Researcher: A tryptophan stands out at this site on the cobalamin biosynthesis protein CbiX, from an unclassified Acidiferrobacter. The target sequence, possibly a single domain, is: MSPDARRARRVPRGIVTGGEGHLLVAHGSSDTRWRAPFEELARRLACRHPACPVVLSYLERAAPDVPRALSDLYHRGCRQIRVSPLFLSHGRHLQHDLPDLLADARRRHPDLIIVCAPALGERQDFLAALLAVLA

The starting design, a 90-residue minibinder, is: QNVFDFEELGLDEDEREDYLMMMLLMAADTYRRLKRLPANPRTARRQRRQKRLLRKMLEVFLNGGDDEKFVKYFREFQEEAEKVEEEAAQ

In silico complex, binder last:
Amino acid sequence: MSPDARRARRVPRGIVTGGEGHLLVAHGSSDTRWRAPFEELARRLACRHPACPVVLSYLERAAPDVPRALSDLYHRGCRQIRVSPLFLSHGRHLQHDLPDLLADARRRHPDLIIVCAPALGERQDFLAALLAVLA
Amino acid sequence: QNVFDFEELGLDEDEREDYLMMMLLMAADTYRRLKRLPANPRTARRQRRQKRLLRKMLEVFLNGGDDEKFVKYFREFQEEAEKVEEEAAQ
């Protein structure tokens, strides 16, 4: 049996799970008043899950942008990133930009696992929670 | 506070909808948090009003309604939330 065959039959060790990170994505605005409720959501989420880094990012007109936020989470040791797009609707000009940015991040970091949720306003659990509050 | 003046913010339609969604989410989360406080008759009455205001906000939001009414209900909700926190701290 050749040395290469022995090495090829070796089962890869399981993927070492890095920390889980949470990326929030909002449209963006240079106006701090517009950004305030998104920043407050990020603070509340971080308080509820202190072991999971939370980074708020923007598609435009505010920092950090999505590539920078993903890089930050990656360099902080996250290898699993949950992405939560904070949009009510699909957005007429942003439907495709986020998937492209995430695809780029996957290519740059093949060990990174990115799971992107639907837009917040389209999530069935979000709508159910609002209805439950109203019941 | 001018955080709720959409004309001064210059928002397009999608930005405005996202902003209203976030205000509604913050109000709902505040309501849930305050419901966990120890009950007394005074705060219970205020919390019923908060729930009613949340319902009105959601109705206006879902029907594509009057932003001015939405902001009015949100402001009233915040005032009730502050009083619940003060009364629960006594």

How do they meet?

Modeller: Every structure and outcome here is a computational prediction, with no experiment behind it. The binder's opening loop lies against the target's Arg33 and Trp34. Its first helix crosses a hydrophobic surface that includes target Phe38, Leu41 and Phe126, and its second reaches target Leu134. Each trial alters the binder and is compared with the parent, the best design so far.

Researcher: What happens with leucine 11 to tyrosine and methionine 26 to glutamate?

Modeller: The pair comes out behind in the prediction, with no reliable pose. In the parent, Leu11 rests on target Trp34, and Met26 on target Glu40, Leu41 and Arg44. Glutamate could bring unwelcome charge beside Glu40, but the bulkier tyrosine may also contribute.

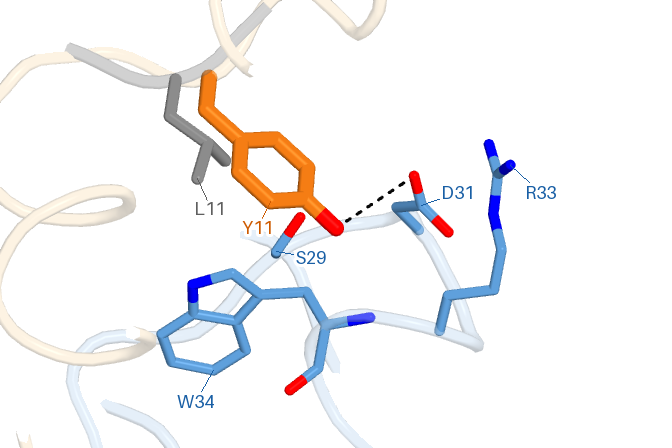
Leucine 11 to tyrosine near target Asp31, Arg33 and Trp34, with the old side chain gray, the new one orange and target residues blue. Throughout, dashed lines are the polar contacts of just the one model drawn; only those that persist from model to model count as bonds in the text.

Researcher: And aspartate 14 to asparagine, glutamate 15 to glutamine, threonine 30 to valine and arginine 55 to valine?

Modeller: The predicted effect is negative, and the binder's placement becomes uncertain. Asp14 has no steady partner, but the other substitutions remove groups that do: Glu15 forms a salt bridge with target Arg61, Thr30 hydrogen-bonds to target Arg44, and Arg55 leans on target Leu134. Their effects cannot be separated.

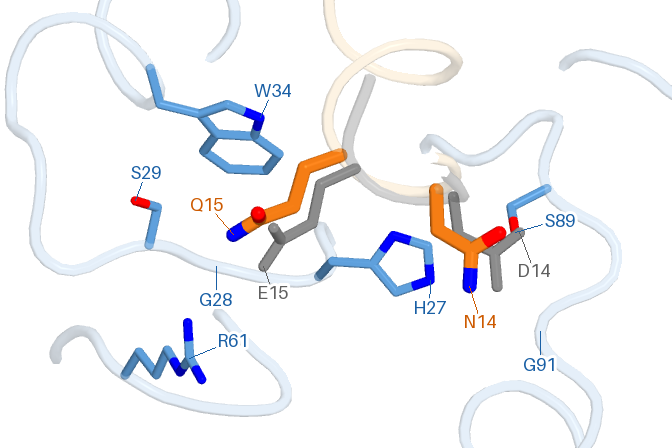
Glutamate 15 to glutamine and aspartate 14 to asparagine, near target His27, Trp34 and Arg61.

Researcher: What about asparagine 2 to glutamate, glutamate 15 to isoleucine, aspartate 18 to serine and leucine 24 to arginine?

Modeller: This set is predicted to weaken binding, and no dependable pose emerges. Besides losing Glu15, it shortens Asp18, which hydrogen-bonds to the backbone of target Leu88, and puts a charge where Leu24 meets target Leu130. Any of these could be costly.

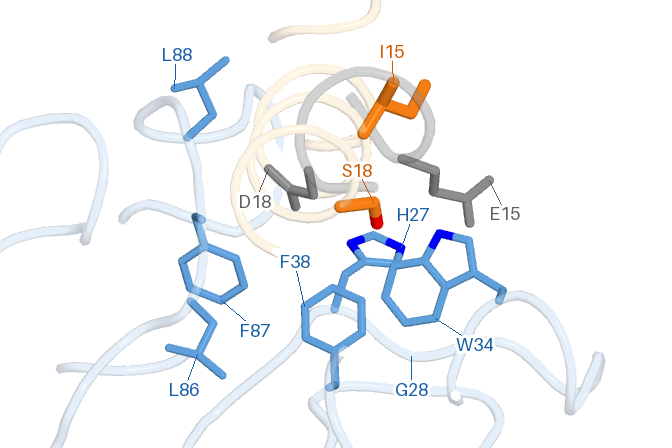
Glutamate 15 to isoleucine and aspartate 18 to serine, laid onto the parent's pose near target His27, Trp34, Phe87 and Leu88.

Researcher: How does aspartate 29 to asparagine fare?

Modeller: The modelled interaction gets weaker, leaving the pose unresolved. The parent's Asp29 forms salt bridges with target Arg44 and Arg48. Asparagine is nearly the same size but neutral, which suggests that the negative charge matters here.

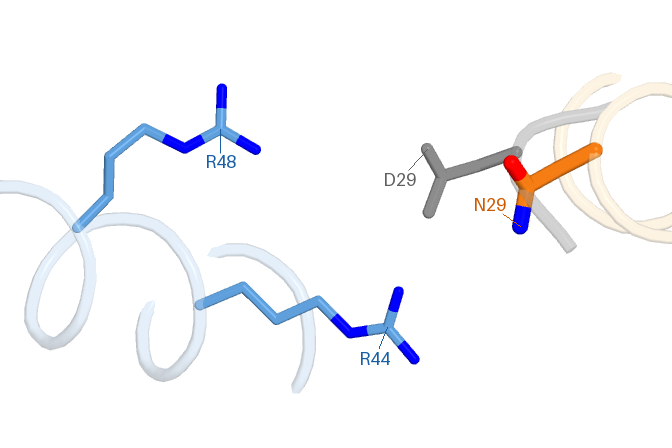
Aspartate 29 to asparagine, with target Arg44 and Arg48.

Researcher: And methionine 22 to isoleucine?

Modeller: It comes out far ahead in the prediction and becomes the parent. Met22 lies against target Pro37, Phe38 and Leu41, while Ile22 keeps Pro37 and Phe38 but loses Leu41, so the contacts alone don't explain the gain. A compact, less flexible side chain may simply fit this patch better.

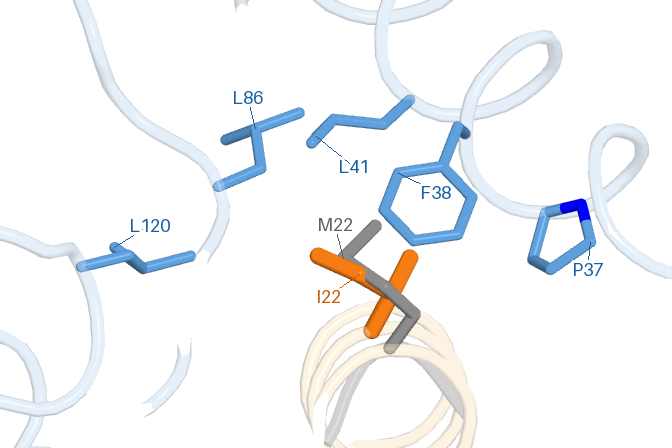
Methionine 22 to isoleucine, with target Pro37, Phe38 and Leu41.

Researcher: What does threonine 30 to aspartate do?

Modeller: The predicted effect is about neutral, so the parent keeps threonine. A hydrogen bond to target Arg44 becomes a salt bridge. That arginine already pairs with binder Asp29, so another charge may add little.

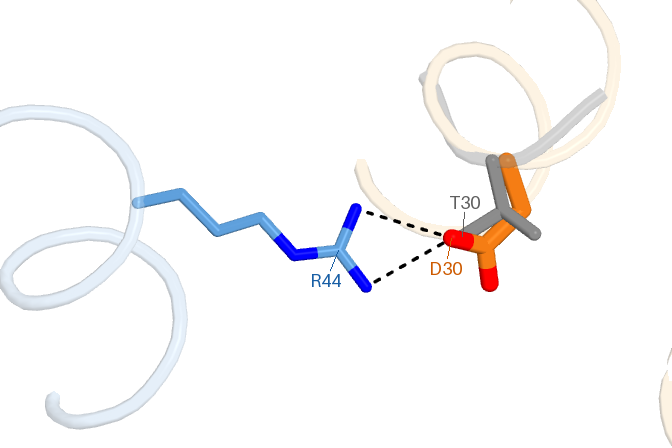
Threonine 30 to aspartate, beside target Arg44.

Researcher: How about methionine 26 to leucine with lysine 51 to arginine?

Modeller: Together they are predicted to strengthen binding, and both are carried forward. Leu26 keeps methionine's contacts and adds target Pro37. Arg51 hydrogen-bonds to the backbone of target Val133 as well as Ala135, which lysine already reaches. Either closer packing or the broader hydrogen bonding of arginine could account for the gain.

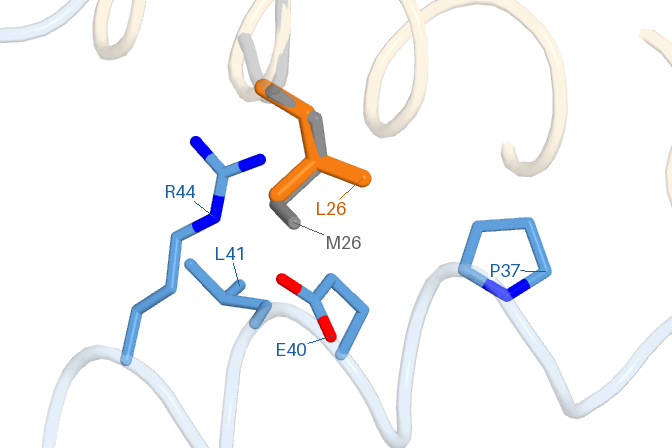
Methionine 26 to leucine, with target Pro37, Glu40, Leu41 and Arg44.

Researcher: And leucine 9 to methionine with methionine 23 to tyrosine?

Modeller: They come out level in the prediction, and the parent stands. Position 9 shifts from target Asp31 to Arg33 and Trp34, while Tyr23 covers target Pro37 as methionine does. Binder Tyr19 gains a hydrogen bond to the backbone of target Arg33, but binder Arg51 loses its bond to target Val133.

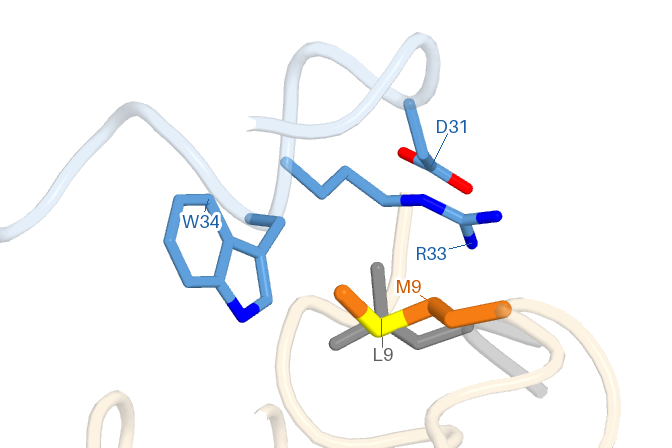
Leucine 9 to methionine, near target Asp31, Arg33 and Trp34.

Researcher: What of arginine 32 to lysine and arginine 51 to glutamine?

Modeller: The modelled interaction stays much the same, and neither is kept. Position 32 hardly engages the target with either residue. Gln51 only grazes target Val133 and Ala135, so arginine's hydrogen bonds to them appear dispensable.

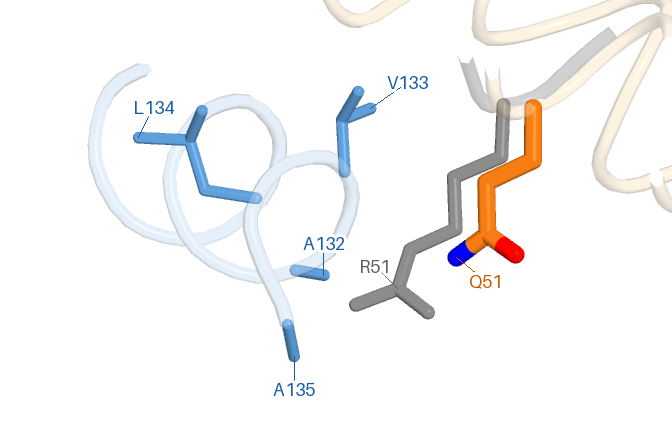
Arginine 51 to glutamine, beside target Val133, Leu134 and Ala135.

Researcher: Suppose leucine 9 to methionine and methionine 23 to tyrosine come with leucine 25 to valine and arginine 55 to lysine?

Modeller: The predicted effect is positive, and this becomes the parent. Met9 and Tyr23 make the contacts just described. Val25 keeps target Phe126 but gives up Leu41, and Lys55 still lies on target Leu134 without arginine's hydrogen bond to its backbone. Since the first pair is neutral alone, the gain seems to need Val25, Lys55 or both, though their contacts don't show why.

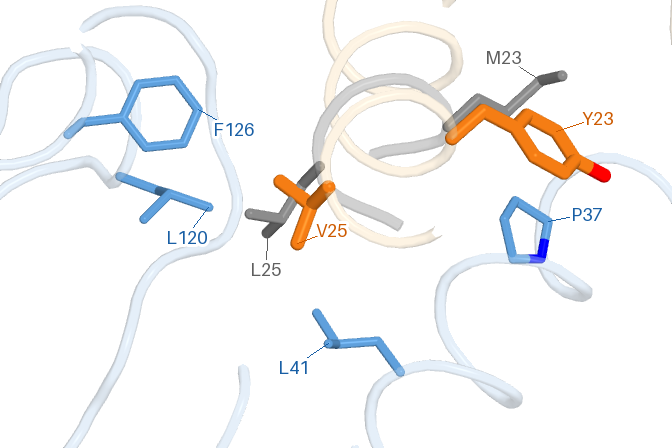
Leucine 25 to valine and methionine 23 to tyrosine, with target Pro37, Leu41 and Phe126.

Researcher: Then methionine 21 to isoleucine, tyrosine 23 to phenylalanine, arginine 51 to glutamate and phenylalanine 61 to glutamine?

Modeller: That combination comes out far behind in the prediction. Met21 reaches target Phe87, Leu88, Leu120 and Phe126, whereas Ile21 retains only Leu88. Gln61 lets go of target Leu88, Glu51 loses a hydrogen bond to the backbone of target Leu134, and Phe23 stays on target Pro37. Lost hydrophobic packing is a plausible cause, though no substitution is isolated.

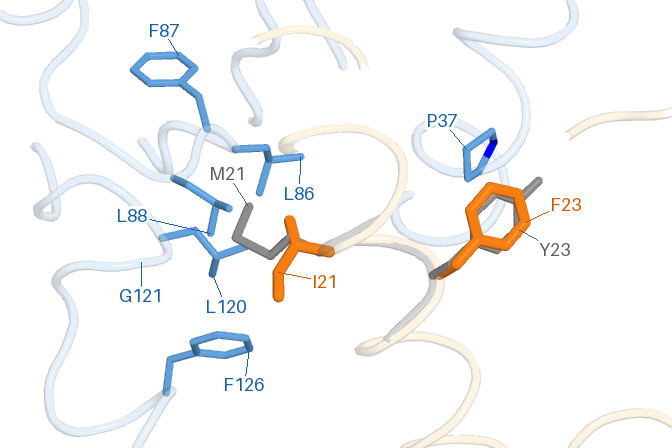
Methionine 21 to isoleucine and tyrosine 23 to phenylalanine, with target Pro37, Phe87, Leu88, Leu120 and Phe126.

Researcher: And asparagine 2 to glutamate, glutamate 15 to methionine, methionine 21 to isoleucine and leucine 26 to glutamine?

Modeller: The modelled interaction gets much weaker, with no trustworthy placement. Ile21 may again lack the reach for target Leu120 and Phe126, while Gln26 brings a polar group to target Pro37 and Leu41. Binder Glu15, whose backbone hydrogen-bonds to target Trp34, changes too, so the cause stays open.

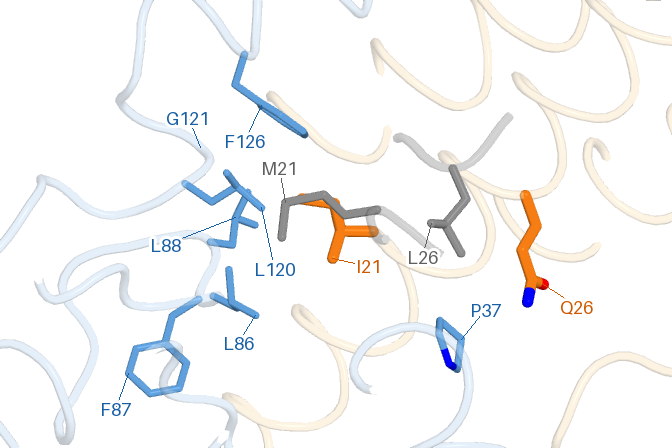
Methionine 21 to isoleucine and leucine 26 to glutamine, near target Pro37, Phe87, Leu120 and Phe126.

Researcher: What about glutamate 15 to leucine, isoleucine 22 to phenylalanine, tyrosine 23 to phenylalanine and threonine 30 to valine?

Modeller: These are predicted to weaken binding greatly, and the pose is unclear. In this parent, Ile22 nestles against target Pro37, Phe38 and Leu41, where a ring may be too bulky. Valine also cannot replace the hydrogen bond from Thr30 to target Arg44, and losing Glu15 may contribute.

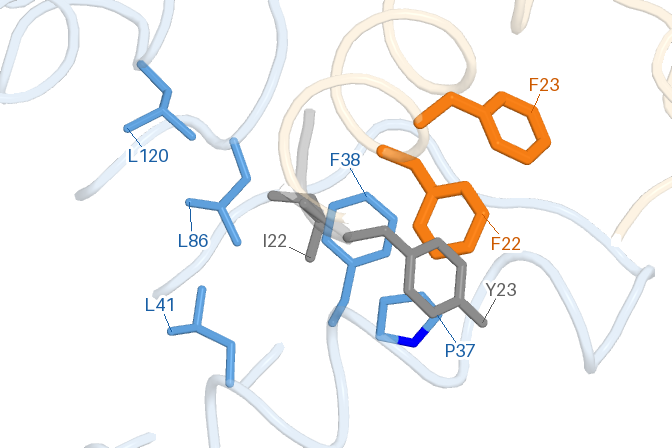
Isoleucine 22 to phenylalanine and tyrosine 23 to phenylalanine, near target Pro37, Phe38 and Leu41.

Researcher: How do valine 3 to tyrosine, glutamate 17 to arginine, aspartate 18 to glutamate and methionine 21 to leucine fare?

Modeller: Predicted binding is essentially unchanged, so the parent remains. Tyr3 gains packing against target Arg33 and Ala36, and Arg17 stays on target Leu88. Glu18 touches that leucine but loses the hydrogen bond to its backbone. Leu21 gives up target Phe87 yet, unlike isoleucine, holds Leu120 and Phe126, perhaps because it branches farther from the backbone.

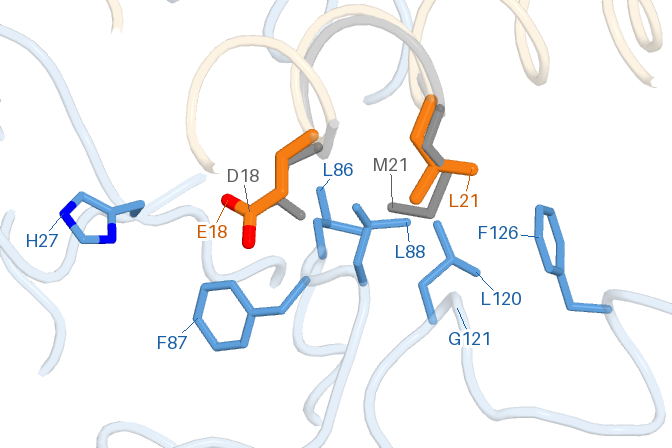
Methionine 21 to leucine and aspartate 18 to glutamate, with target Phe87, Leu88, Leu120 and Phe126.

Researcher: And glutamate 8 to aspartate?

Modeller: It comes out about even in the prediction and is not adopted. Both acids form a salt bridge with target Arg33, so the binder's loop seems able to accommodate either length.

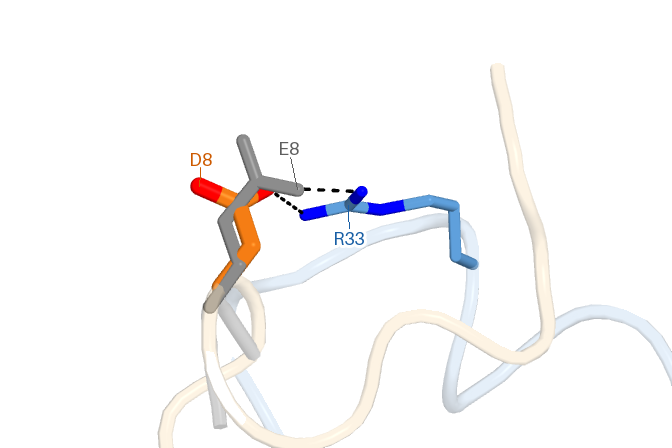
Glutamate 8 to aspartate, beside target Arg33.

Researcher: What does phenylalanine 61 to methionine do?

Modeller: The predicted effect is negligible, and phenylalanine stays. Methionine also rests against target Leu88, suggesting that this contact needs no aromatic ring.

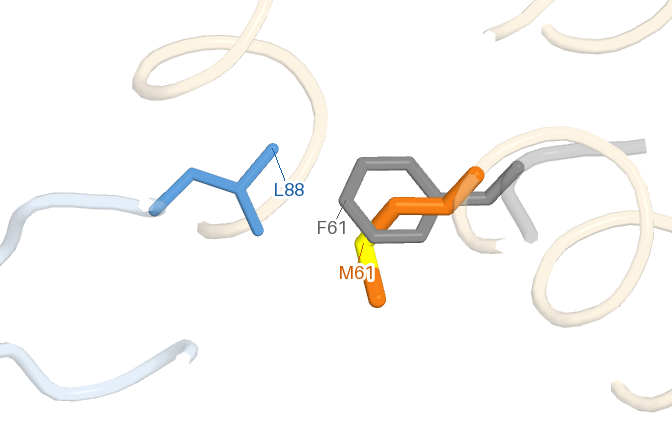
Phenylalanine 61 to methionine, beside target Leu88.

Researcher: What about glutamate 8 to lysine, leucine 11 to isoleucine, alanine 28 to serine and arginine 32 to lysine?

Modeller: The variant comes out behind in the prediction. Lys8 loses the salt bridge to target Arg33, and binder Tyr19 also loses hold of that arginine. Ile11 still meets target Trp34, while Ser28 and Lys32 merely brush the target. The charge reversal is the likeliest cause, though it isn't tested alone.

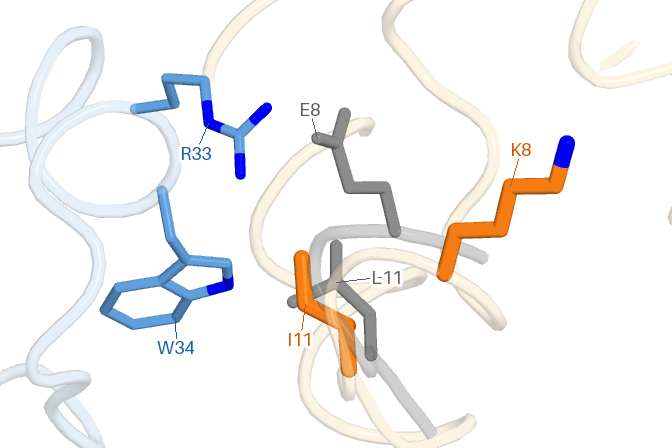
Leucine 11 to isoleucine and glutamate 8 to lysine, with target Arg33 and Trp34.

Researcher: And isoleucine 22 to leucine with leucine 26 to histidine?

Modeller: The predicted effect is strongly negative, with no settled pose. The parent's Ile22 and Leu26 sit a helical turn apart and share target Pro37 and Leu41. Leucine's different branching, histidine's polar ring or both could disturb that packing.

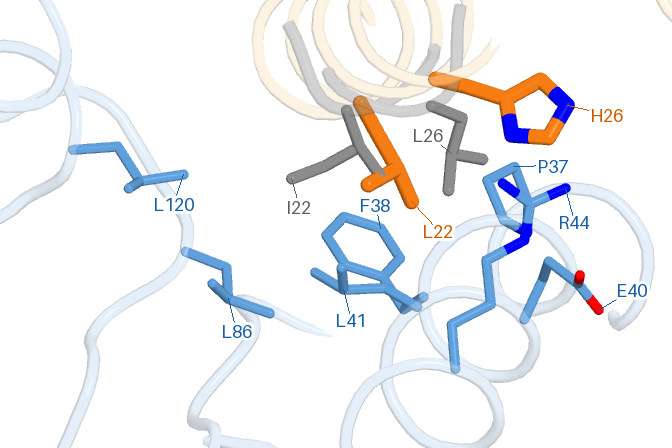
Isoleucine 22 to leucine and leucine 26 to histidine, near target Pro37, Phe38, Leu41 and Arg44.

Researcher: Which design is best overall?

Modeller: The one from the tenth trial, carrying Met9, Ile22, Tyr23, Val25, Leu26, Arg51 and Lys55. It comes out far ahead of the start in the prediction, with a confidently modelled interface. Its sequence is: QNVFDFEEMGLDEDEREDYLMIYLVLAADTYRRLKRLPANPRTARRQRRQRRLLKKMLEVFLNGGDDEKFVKYFREFQEEAEKVEEEAAQ

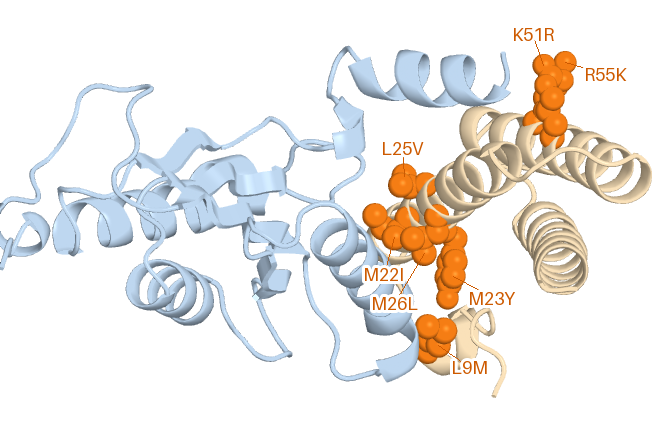
The final complex, with the target pale blue, the binder pale orange and side chains that differ from the start as orange spheres.

Researcher: So what does this target want from a binder?

Modeller: The predictions favor aliphatic side chains of the right shape along the first helix. The clearest case is isoleucine at binder position 22, against target Pro37 and Phe38. Leucine at 26 and valine at 25 belong to improved designs, while methionine or leucine at 21 reaches target Leu120 and Phe126.

Around that core, they favor acids facing the target's arginines: aspartate at 29 for Arg44 and Arg48, and either acid at 8 for Arg33. Threonine or aspartate suits position 30, and phenylalanine or methionine suits 61.

They argue against neutralizing binder Asp29. With less certainty, since these substitutions come in groups, they also disfavor replacing binder Glu15 and placing lysine at 8, isoleucine at 21, phenylalanine or leucine at 22, polar residues at 26 or valine at 30.